The surface covered by this nanobody lay on a nucleotidyltransferase domain-containing protein from Chloroflexota. It combined strands, loops and helices, with hydrophobic side chains set among polar and charged ones.

Target sequence: MVASQVELATKIDDFVYRLRSAVRVELVILYGSHARGKANEWSDIDIAVVSPEFEGKSAFEVQEIIARSTVGRAYRISPIGYPSSEYHNPRRHPFLGEIIRTGRVVYEARRD

Starting nanobody: EVQLVESGGGLVQAGGSLRLSCVASGISISLSILAWYRQPPGNERDWVATIRHKNPFYADSVKGRFTVSRDNAKNTLYLQMNSLEPEDTATYYCWDELADIWGQGTLVTVSS

Folding the sequences together gives this model.
């Protein structure tokens, strides 16, 4: 069981560490089967990445930023990026709203 | 040319079933986030379901009755709709969230 032998938090923390070298990360939300405790050996680690630096960018551009920043570090991690404005007002993004409702925050930047 | 084309809509009696298809061309759907939305007559477009890889997500109104799936070899997104109700009457659209491409829609009419 590959997924059960690797700590989920360690994989996410390593990914976020690498991503933070390229963008400011406000928070990361774990969602999907891993958040519900229903993951199996084929399940990806679904995370939403919230950043103020994604504002004004297309979804494609955001995903390219994430991909370039995390080459070699995204094993079975399926990130999707959202601008901070959409996270704080998800009315126009029902799927993001569902992620927020059902997910679990696994990283949050300190306010300084 | 990049496009998404829905099919499979039609007239069905309440309690019946339909399967919708959304065929993508000009892009691969294998790594994308794909969704179904619907627009009831005279109303705004509502989220129905999203799938990323093998992980589906549903609006509460359709959970347990609808199943979203994908066949990456056929570059096709599906929506299996069971136990249809008149309130499910709408034009159904598929959406590739990362490419930001919508289909033109397929009409589903559920008669009582």
């Amino acid at each position: 069981m590959v997924a059960s032998q690797v700590e989920l938090a360690t994989k996410i923390d390593d990914f976020v560490y690498r991503l933070r070298s390229a963008v400011r990360v406000e928070l990361v939300i774990l969602y999907g089967s891993h958040a519900r405790g229903k993951a199996n050996e084929w399940s990806d680690i679904d995370i939403a990445v919230v950043s103020p630096e994604f504002e004004g960018k297309s979804a494609f551009e955001v995903q390219e930023i994430i991909a370039r920043s995390t080459v070699g570090r995204a094993y079975r991690i399926s990130p999707i990026g959202y601008p901070s404005s959409e996270y704080h007002n998800p009315r126009r993004h029902p799927f993001l709203g569902e992620i927020i409702r059902t997910g679990r925050v696994v990283y949050e930047a300190r306010r300084d | 040319e990049v496009q998404l084309v829905e099919s499979g809509g039609g007239l069905v009696q309440a309690g019946g079933s339909l399967r919708l298809s959304c065929v993508a061309s000009g892009i691969s759907i294998s790594l994308s986030i794909l969704a179904w939305y619907r627009q009831p007559p005279g109303n705004e477009r509502d989220w129905v379901a999203t799938i990323r890889h093998k992980n589906p997500f549903y609006a509460d109104s359709v959970k347990g009755r609808f199943t979203v799936s994908r066949d990456n070899a056929k570059n096709t997104l599906y929506l299996q709709m069971n136990s249809l109700e008149p309130e499910d009457t709408a034009t159904y659209y598929c959406w590739d969230e990362l490419a930001d491409i919508w289909g033109q829609g397929t009409l589903v009419t559920v008669s009582s």

All structures and binding effects described here came from prediction rather than laboratory testing. Residues were numbered sequentially along each chain, not by an antibody scheme.

In the starting model, the binder's CDR2 loop lay against target Y31, G32, D44, D46, S78 and F95. CDR1 touched target I80, CDR3 reached Q63 and Y82, and the framework met P94, E98 and R101. This design was the first lead, and each mutant was made from and compared with the current lead.

## Mutant 1: position 57

Carrying F to S at position 57, the binder was predicted to bind far worse than the current lead. This CDR2 phenylalanine had rested against target Y31, G32 and F95, and with serine no reliable complex emerged. A small polar side chain probably could not cover that aromatic patch.

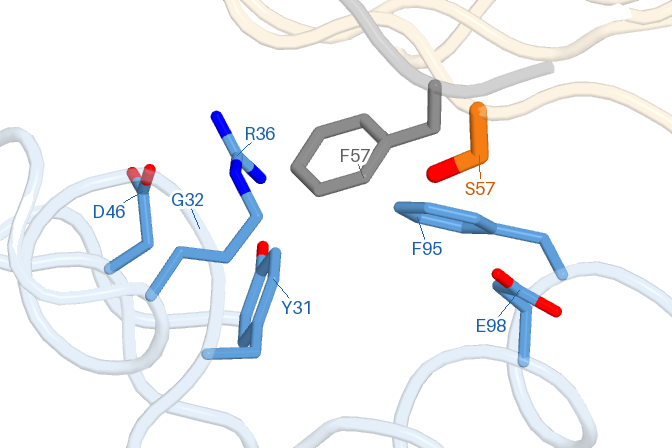
F to S at position 57 near target Y31, G32 and F95, with the old side chain gray, the new one orange and target residues blue. Throughout, dashed lines are the polar contacts of just the one model drawn; the text counts only contacts that most of the models share.

## Mutant 2: position 33

Once I to L at position 33 was made, the modelled interaction was roughly preserved. Both CDR1 side chains contacted target I80, as suited hydrophobic residues of equal size. Binder R52 lost some contact with target S78, at no evident cost. Isoleucine stayed.

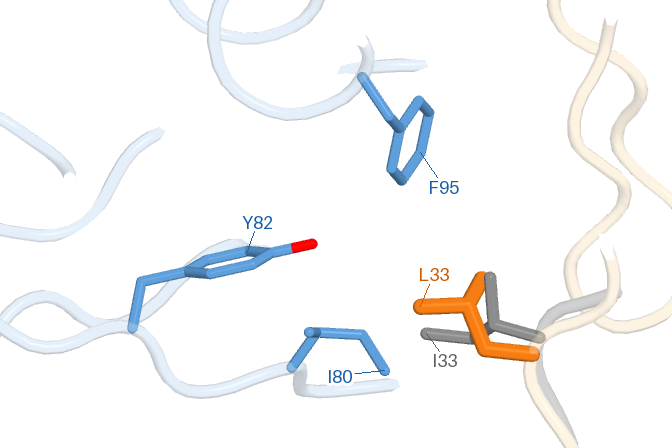
I to L at position 33, beside target I80, Y82 and F95.

## Mutant 3: positions 52, 57, 58 and 98

With R to N at position 52, F to V at 57, Y to N at 58 and L to S at 98, predicted binding went down sharply. No dependable pose remained. All four side chains shrank, including those that had met target S78, F95 and Q63. Losing the ring at 57 was a plausible cause, given mutant 1, but was not isolated.

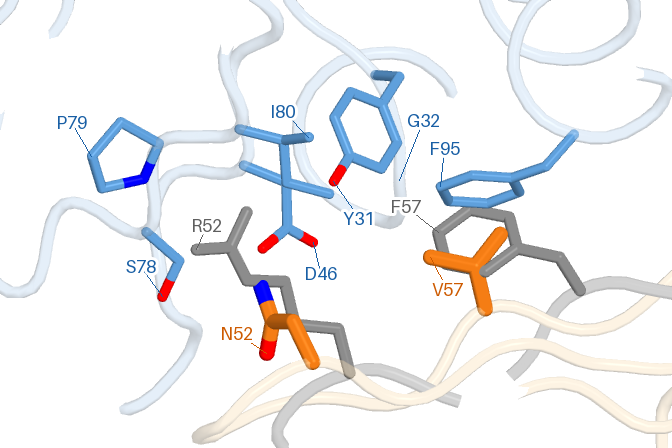
R to N at position 52 and F to V at 57, near target Y31, S78 and F95.

## Mutant 4: position 52

Computed against the current lead, R to F at position 52 was positive for binding. The CDR2 arginine had hydrogen-bonded to the backbone of target S78 and P79. Phenylalanine gave up those bonds, kept touching S78 and reached I80. Covering that hydrophobic residue was apparently worth more than polar bonds that water could also supply. This became the current lead.

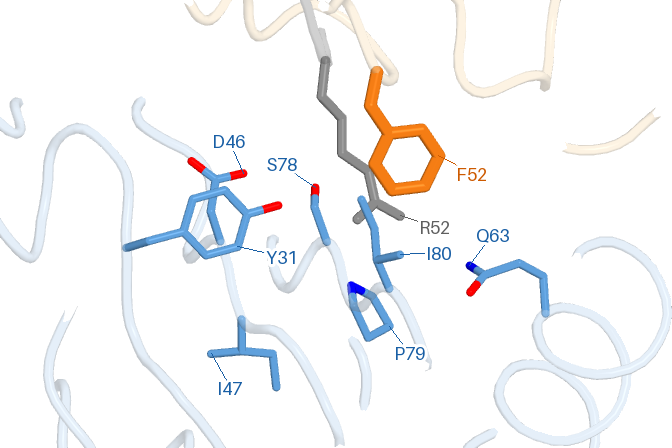
R to F at position 52, facing target S78, P79 and I80.

## Mutant 5: positions 31, 33, 98 and 99

Carrying L to N at position 31, I to P at 33, L to F at 98 and A to L at 99, the binder was predicted to bind better than the current lead.

In CDR1, binder N31 made no lasting contact, while P33 kept target I80 and added F95. In CDR3, binder F98 kept target Q63, traded A59 for I80 and formed a main-chain hydrogen bond with F60, which binder L99 grazed. Binder E97 regained a hydrogen bond to target Y82 seen in the starting model, though binder F52 left S78. Closer enclosure of target I80 and F95 may have helped, but no single substitution could be credited. All four were carried forward.

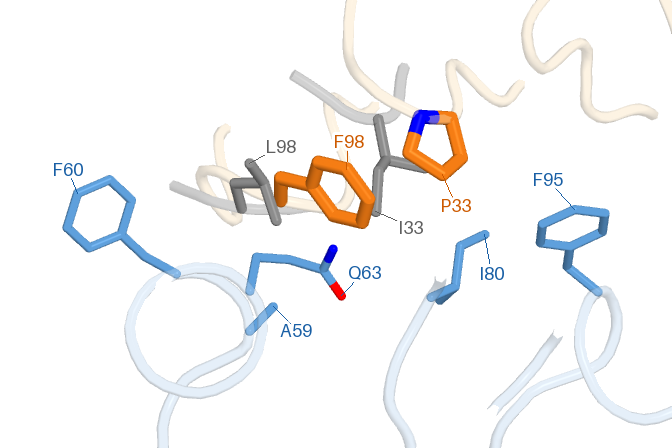
L to F at position 98 and I to P at 33, with target F60, Q63, I80 and F95.

## Mutant 6: positions 33, 50, 52 and 55

Once P to W at position 33, T to F at 50, F to G at 52 and N to L at 55 were made, the modelled interaction was severely undermined. No convincing complex was found. Bulky rings at 33 and 50 may have crowded target I80 and F95, while glycine removed a ring and leucine could not replace the hydrogen bonds from binder N55 to target S33 and D46.

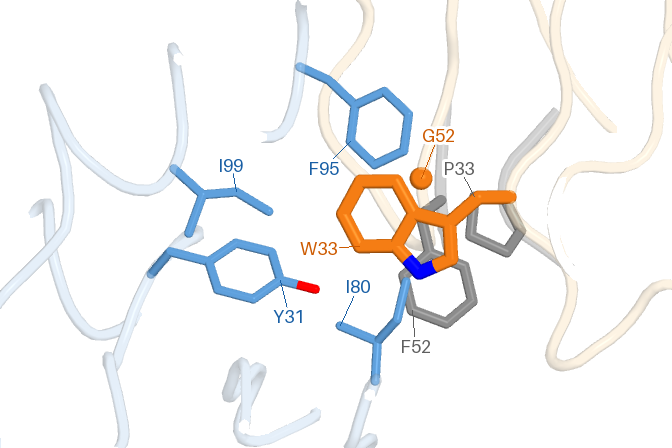
P to W at position 33 and F to G at 52, around target Y31, I80 and F95.

## Mutant 7: position 52

With F to I at position 52, predicted binding fell steeply. Isoleucine still touched target I80 and added Y31 and F95. Elsewhere, some contacts appeared, but binder P33 lost target F95, binder F98 lost I80, and binder E97 lost its hydrogen bond to H93. The branched side chain seemed to shift how the whole binder sat, so hydrophobicity alone was evidently not enough.

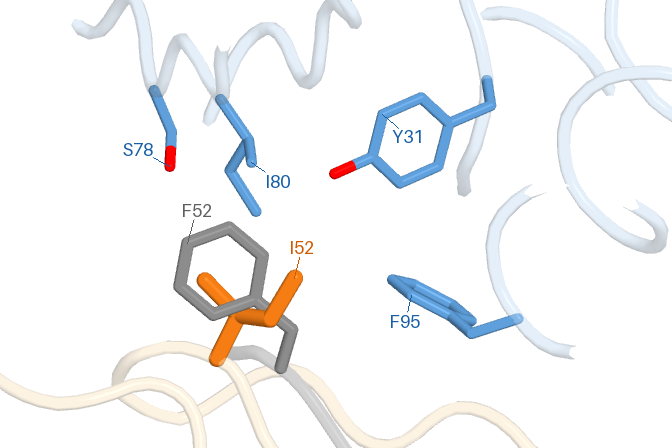
F to I at position 52, among target Y31, I80 and F95.

## Mutant 8: position 30

Computed against the current lead, S to E at position 30 was essentially flat for binding. Neither residue at this CDR1 position held a contact with the target, so the added charge presumably faced solvent. Serine stayed.

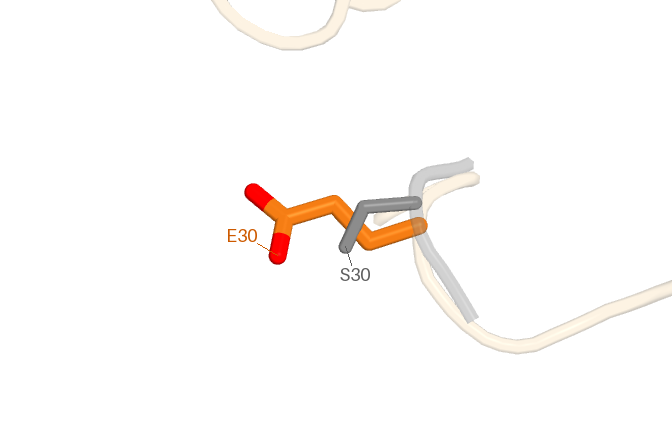
S to E at position 30, with no target residue near enough to draw.

## Mutant 9: positions 53, 57, 97 and 98

Carrying H to E at position 53, F to W at 57, E to I at 97 and F to L at 98, the binder was expected to bind far worse. It could not be placed reliably. Binder H53 had hydrogen-bonded to target S78, and binder E97 to Y82 and H93, bonds that isoleucine could not make. Two contacting phenylalanines also changed, leaving the cause unresolved.

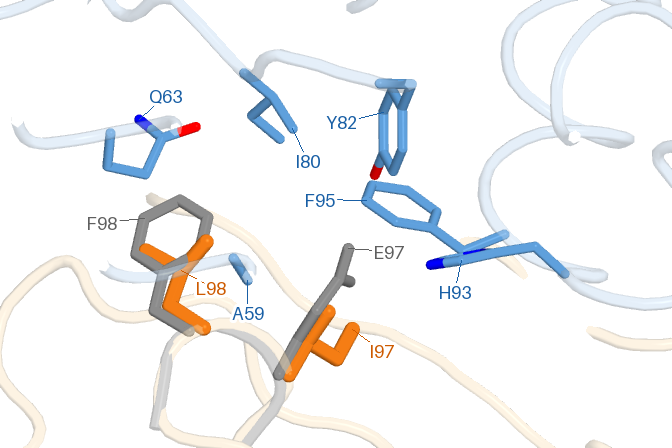
F to L at position 98 and E to I at 97, overlaid on the earlier pose near target Q63, Y82 and H93.

## Mutant 10: positions 52, 58, 97 and 98

Once F to W at position 52, Y to G at 58, E to V at 97 and F to Y at 98 were made, the predicted interaction was greatly weakened. No trustworthy pose resulted. Positions 52 and 98 stayed aromatic, and binder Y58 had only brushed target E98. As in mutant 9, the lost glutamate at 97 was a suspect, though not separated from the rest.

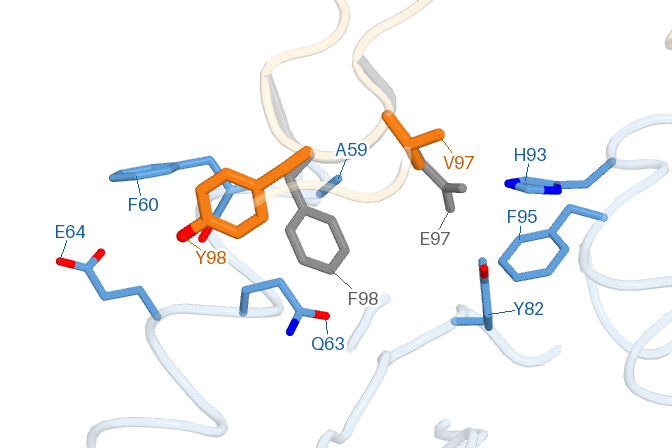
F to Y at position 98 and E to V at 97, overlaid on the earlier pose near target Q63, Y82 and H93.

## Mutant 11: position 56

With P to A at position 56, predicted binding went up. Neither CDR2 residue made a lasting target contact, but the neighbours moved: binder N55 gained target Y31 and binder F57 gained T102, while binder H53 lost its hydrogen bond to S78. Proline restricts the backbone, so removing it may have let the loop settle more favorably. This became the current lead.

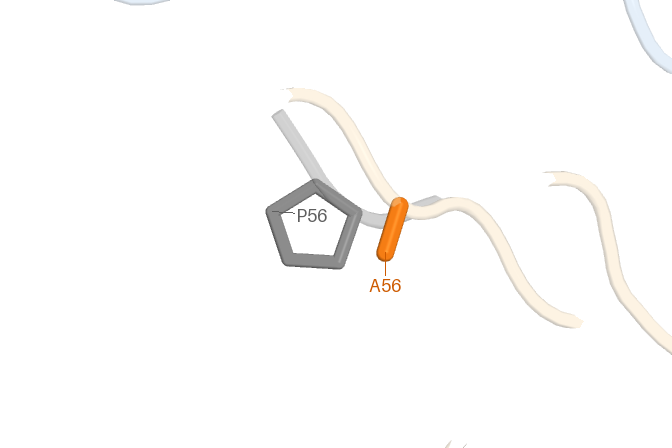
P to A at position 56, with no target residue in drawing range.

## Mutant 12: positions 33, 52, 55 and 57

Computed together, P to L at position 33, F to Y at 52, N to L at 55 and F to L at 57 were strongly negative for binding. Binder L33 kept the proline's partners, and binder Y52 lost target F95 but hydrogen-bonded to the P79 backbone. Binder L55 put a nonpolar group against charged target D46 in place of a hydrogen bond. Binder L57 kept only target F95, losing Y31, E98 and T102, and binder E97 lost Y82. Any of these losses could have contributed.

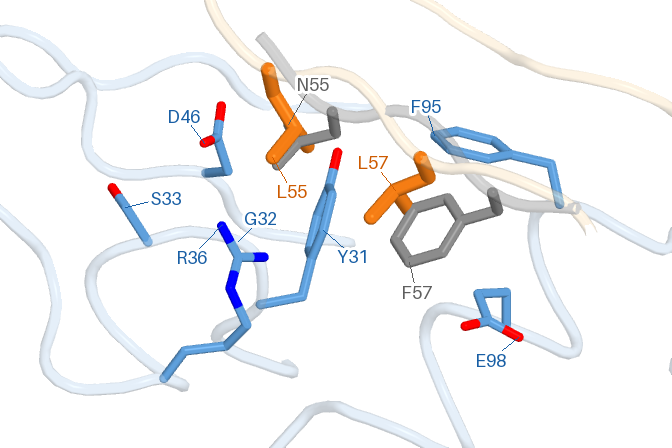
N to L at position 55 and F to L at 57, near target Y31, D46 and F95.

## Mutant 13: position 53

Carrying H to N at position 53, the binder was predicted to bind much like the current lead. The CDR2 histidine had only skimmed target D46 and S78, whereas asparagine hydrogen-bonded to both. The new bonds perhaps just repaid the cost of displacing water. Histidine stayed.

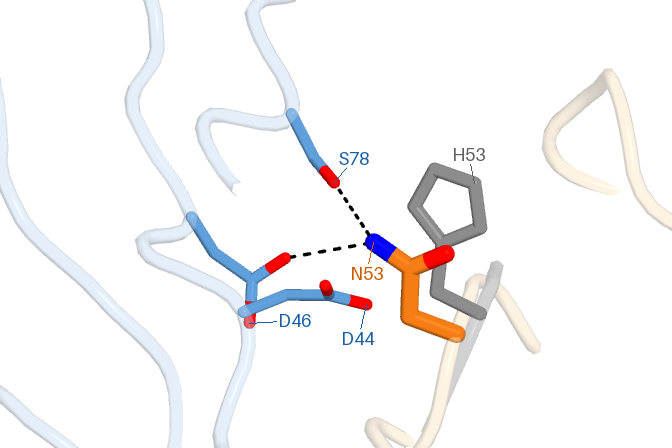
H to N at position 53, beside target D44, D46 and S78.

## Mutant 14: position 30

Once S to E at position 30 was made, now in the newer lead, the modelled interaction was about the same. The position again had no stable target partner, and serine was kept.

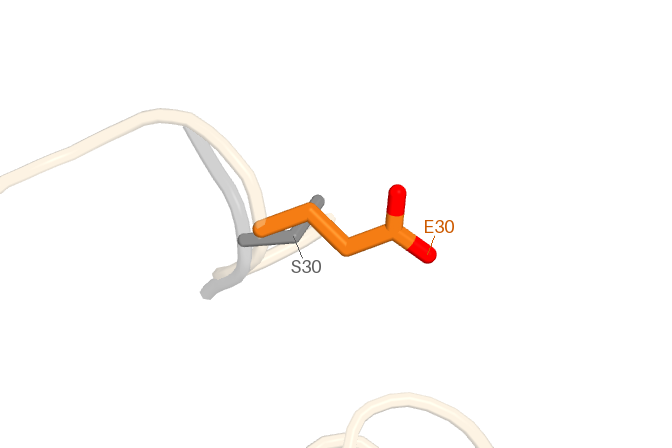
S to E at position 30, again with no target residue close enough to show.

## Mutant 15: position 97

With E to L at position 97, predicted binding dropped heavily. The CDR3 glutamate had hydrogen-bonded to target Y82 and H93, and leucine gave no credible pose. Similar bulk without a carboxylate was apparently insufficient.

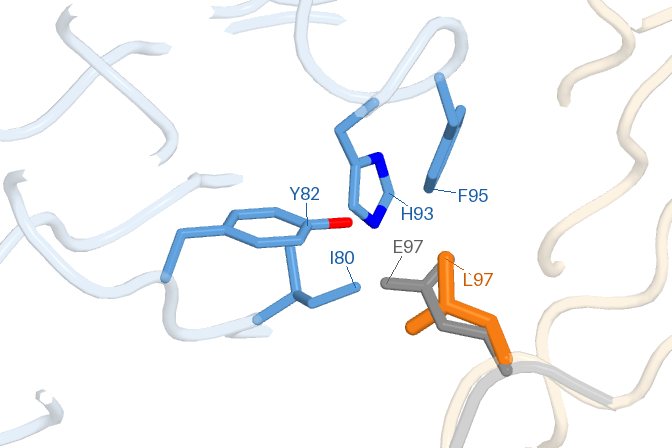
E to L at position 97, overlaid on the earlier pose beside target Y82 and H93.

## Mutant 16: position 97

Computed against the current lead, E to I at position 97 was strongly negative for binding. Again no reliable complex formed. Two differently shaped hydrocarbons had now fared alike, pointing to the lost hydrogen bonds with target Y82 and H93. This substitution alone could also have accounted for mutant 9.

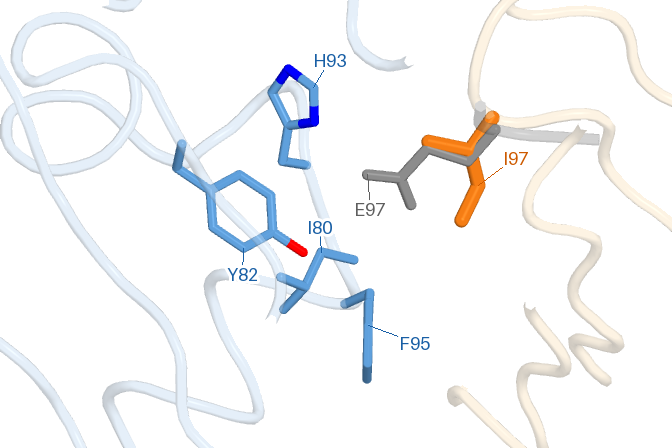
E to I at position 97, near target Y82, H93 and F95.

## Mutant 17: position 52

Carrying F to W at position 52, the binder was expected to bind about as well as the current lead. Phenylalanine had touched target I80 and F95. Tryptophan kept only F95, while binder H53 recovered its hydrogen bond to S78. Set beside isoleucine, this suggested that a flat ring mattered more than its exact size. Phenylalanine stayed.

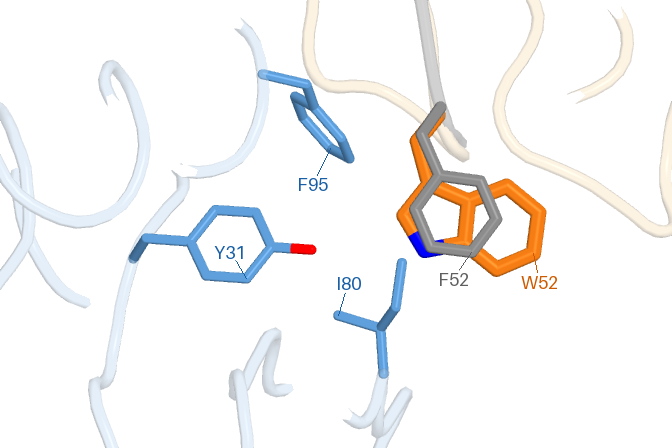
F to W at position 52, among target Y31, I80 and F95.

## Mutant 18: positions 29, 30, 33 and 54

Once I to L at position 29, S to E at 30, P to L at 33 and K to R at 54 were made, the predicted interaction was weakened. Positions 29 and 30 remained without target partners. Binder L33 kept target I80, but both it and binder F52 lost F95. Binder R54 hydrogen-bonded to the backbone of target W42 while bringing its positive charge near R76. Altered packing or repulsion might have been responsible, but neither was tested alone.

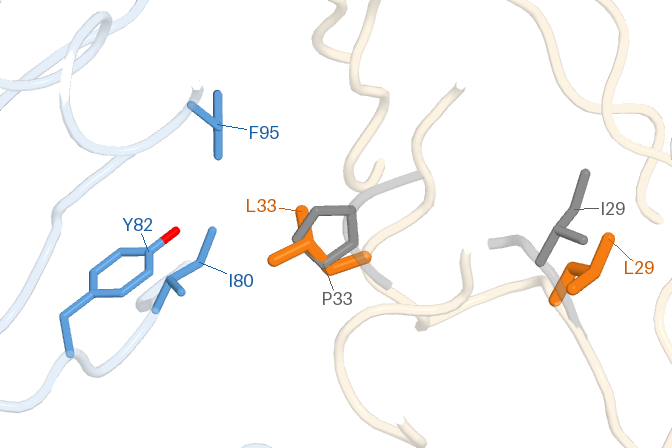
P to L at position 33 and I to L at 29, shown with target I80, Y82 and F95.

## What the predictions favored

The best design was mutant 11, with a confidently modelled interface and far better predicted binding than the start. It carried N31, P33, F52, A56, F98 and L99.

Final nanobody: EVQLVESGGGLVQAGGSLRLSCVASGISISNSPLAWYRQPPGNERDWVATIFHKNAFYADSVKGRFTVSRDNAKNTLYLQMNSLEPEDTATYYCWDEFLDIWGQGTLVTVSS

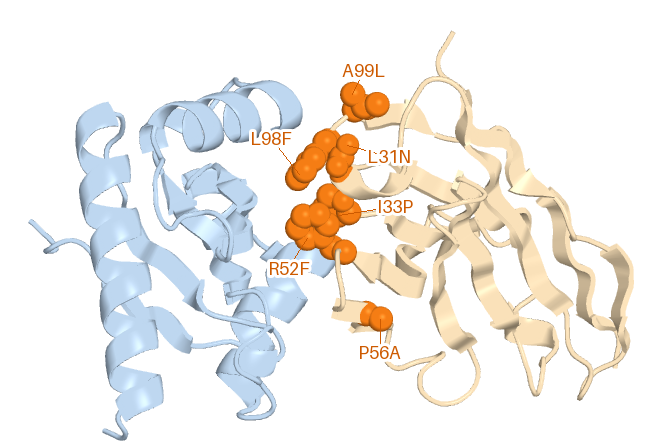
The final complex, with the target pale blue, the binder pale orange and side chains that differ from the start as orange spheres.

The predictions favored a binder that covered target I80, F95 and Y31 with rings. Phenylalanine at binder position 57 spanned Y31, F95, E98 and T102, and phenylalanine at 52 met I80 and F95, with tryptophan tolerated there. Binder P33 and F98 also closed around I80, though their benefit was seen only within a group of substitutions. Binder W47 and T50 supported this face against target P94, E98 and F95.

Around that core, the models favored glutamate at binder position 97 for target Y82 and H93, and alanine over proline at 56. Binder N55 kept its hydrogen bond to target D46, but was never replaced alone. Positions 30 and 53 accepted the polar substitutions tried singly.

The predictions argued most clearly against serine at 57, isoleucine at 52, and leucine or isoleucine at 97. This target appeared to want aromatic cover over its hydrophobic centre and a hydrogen-bonding carboxylate beside Y82 and H93.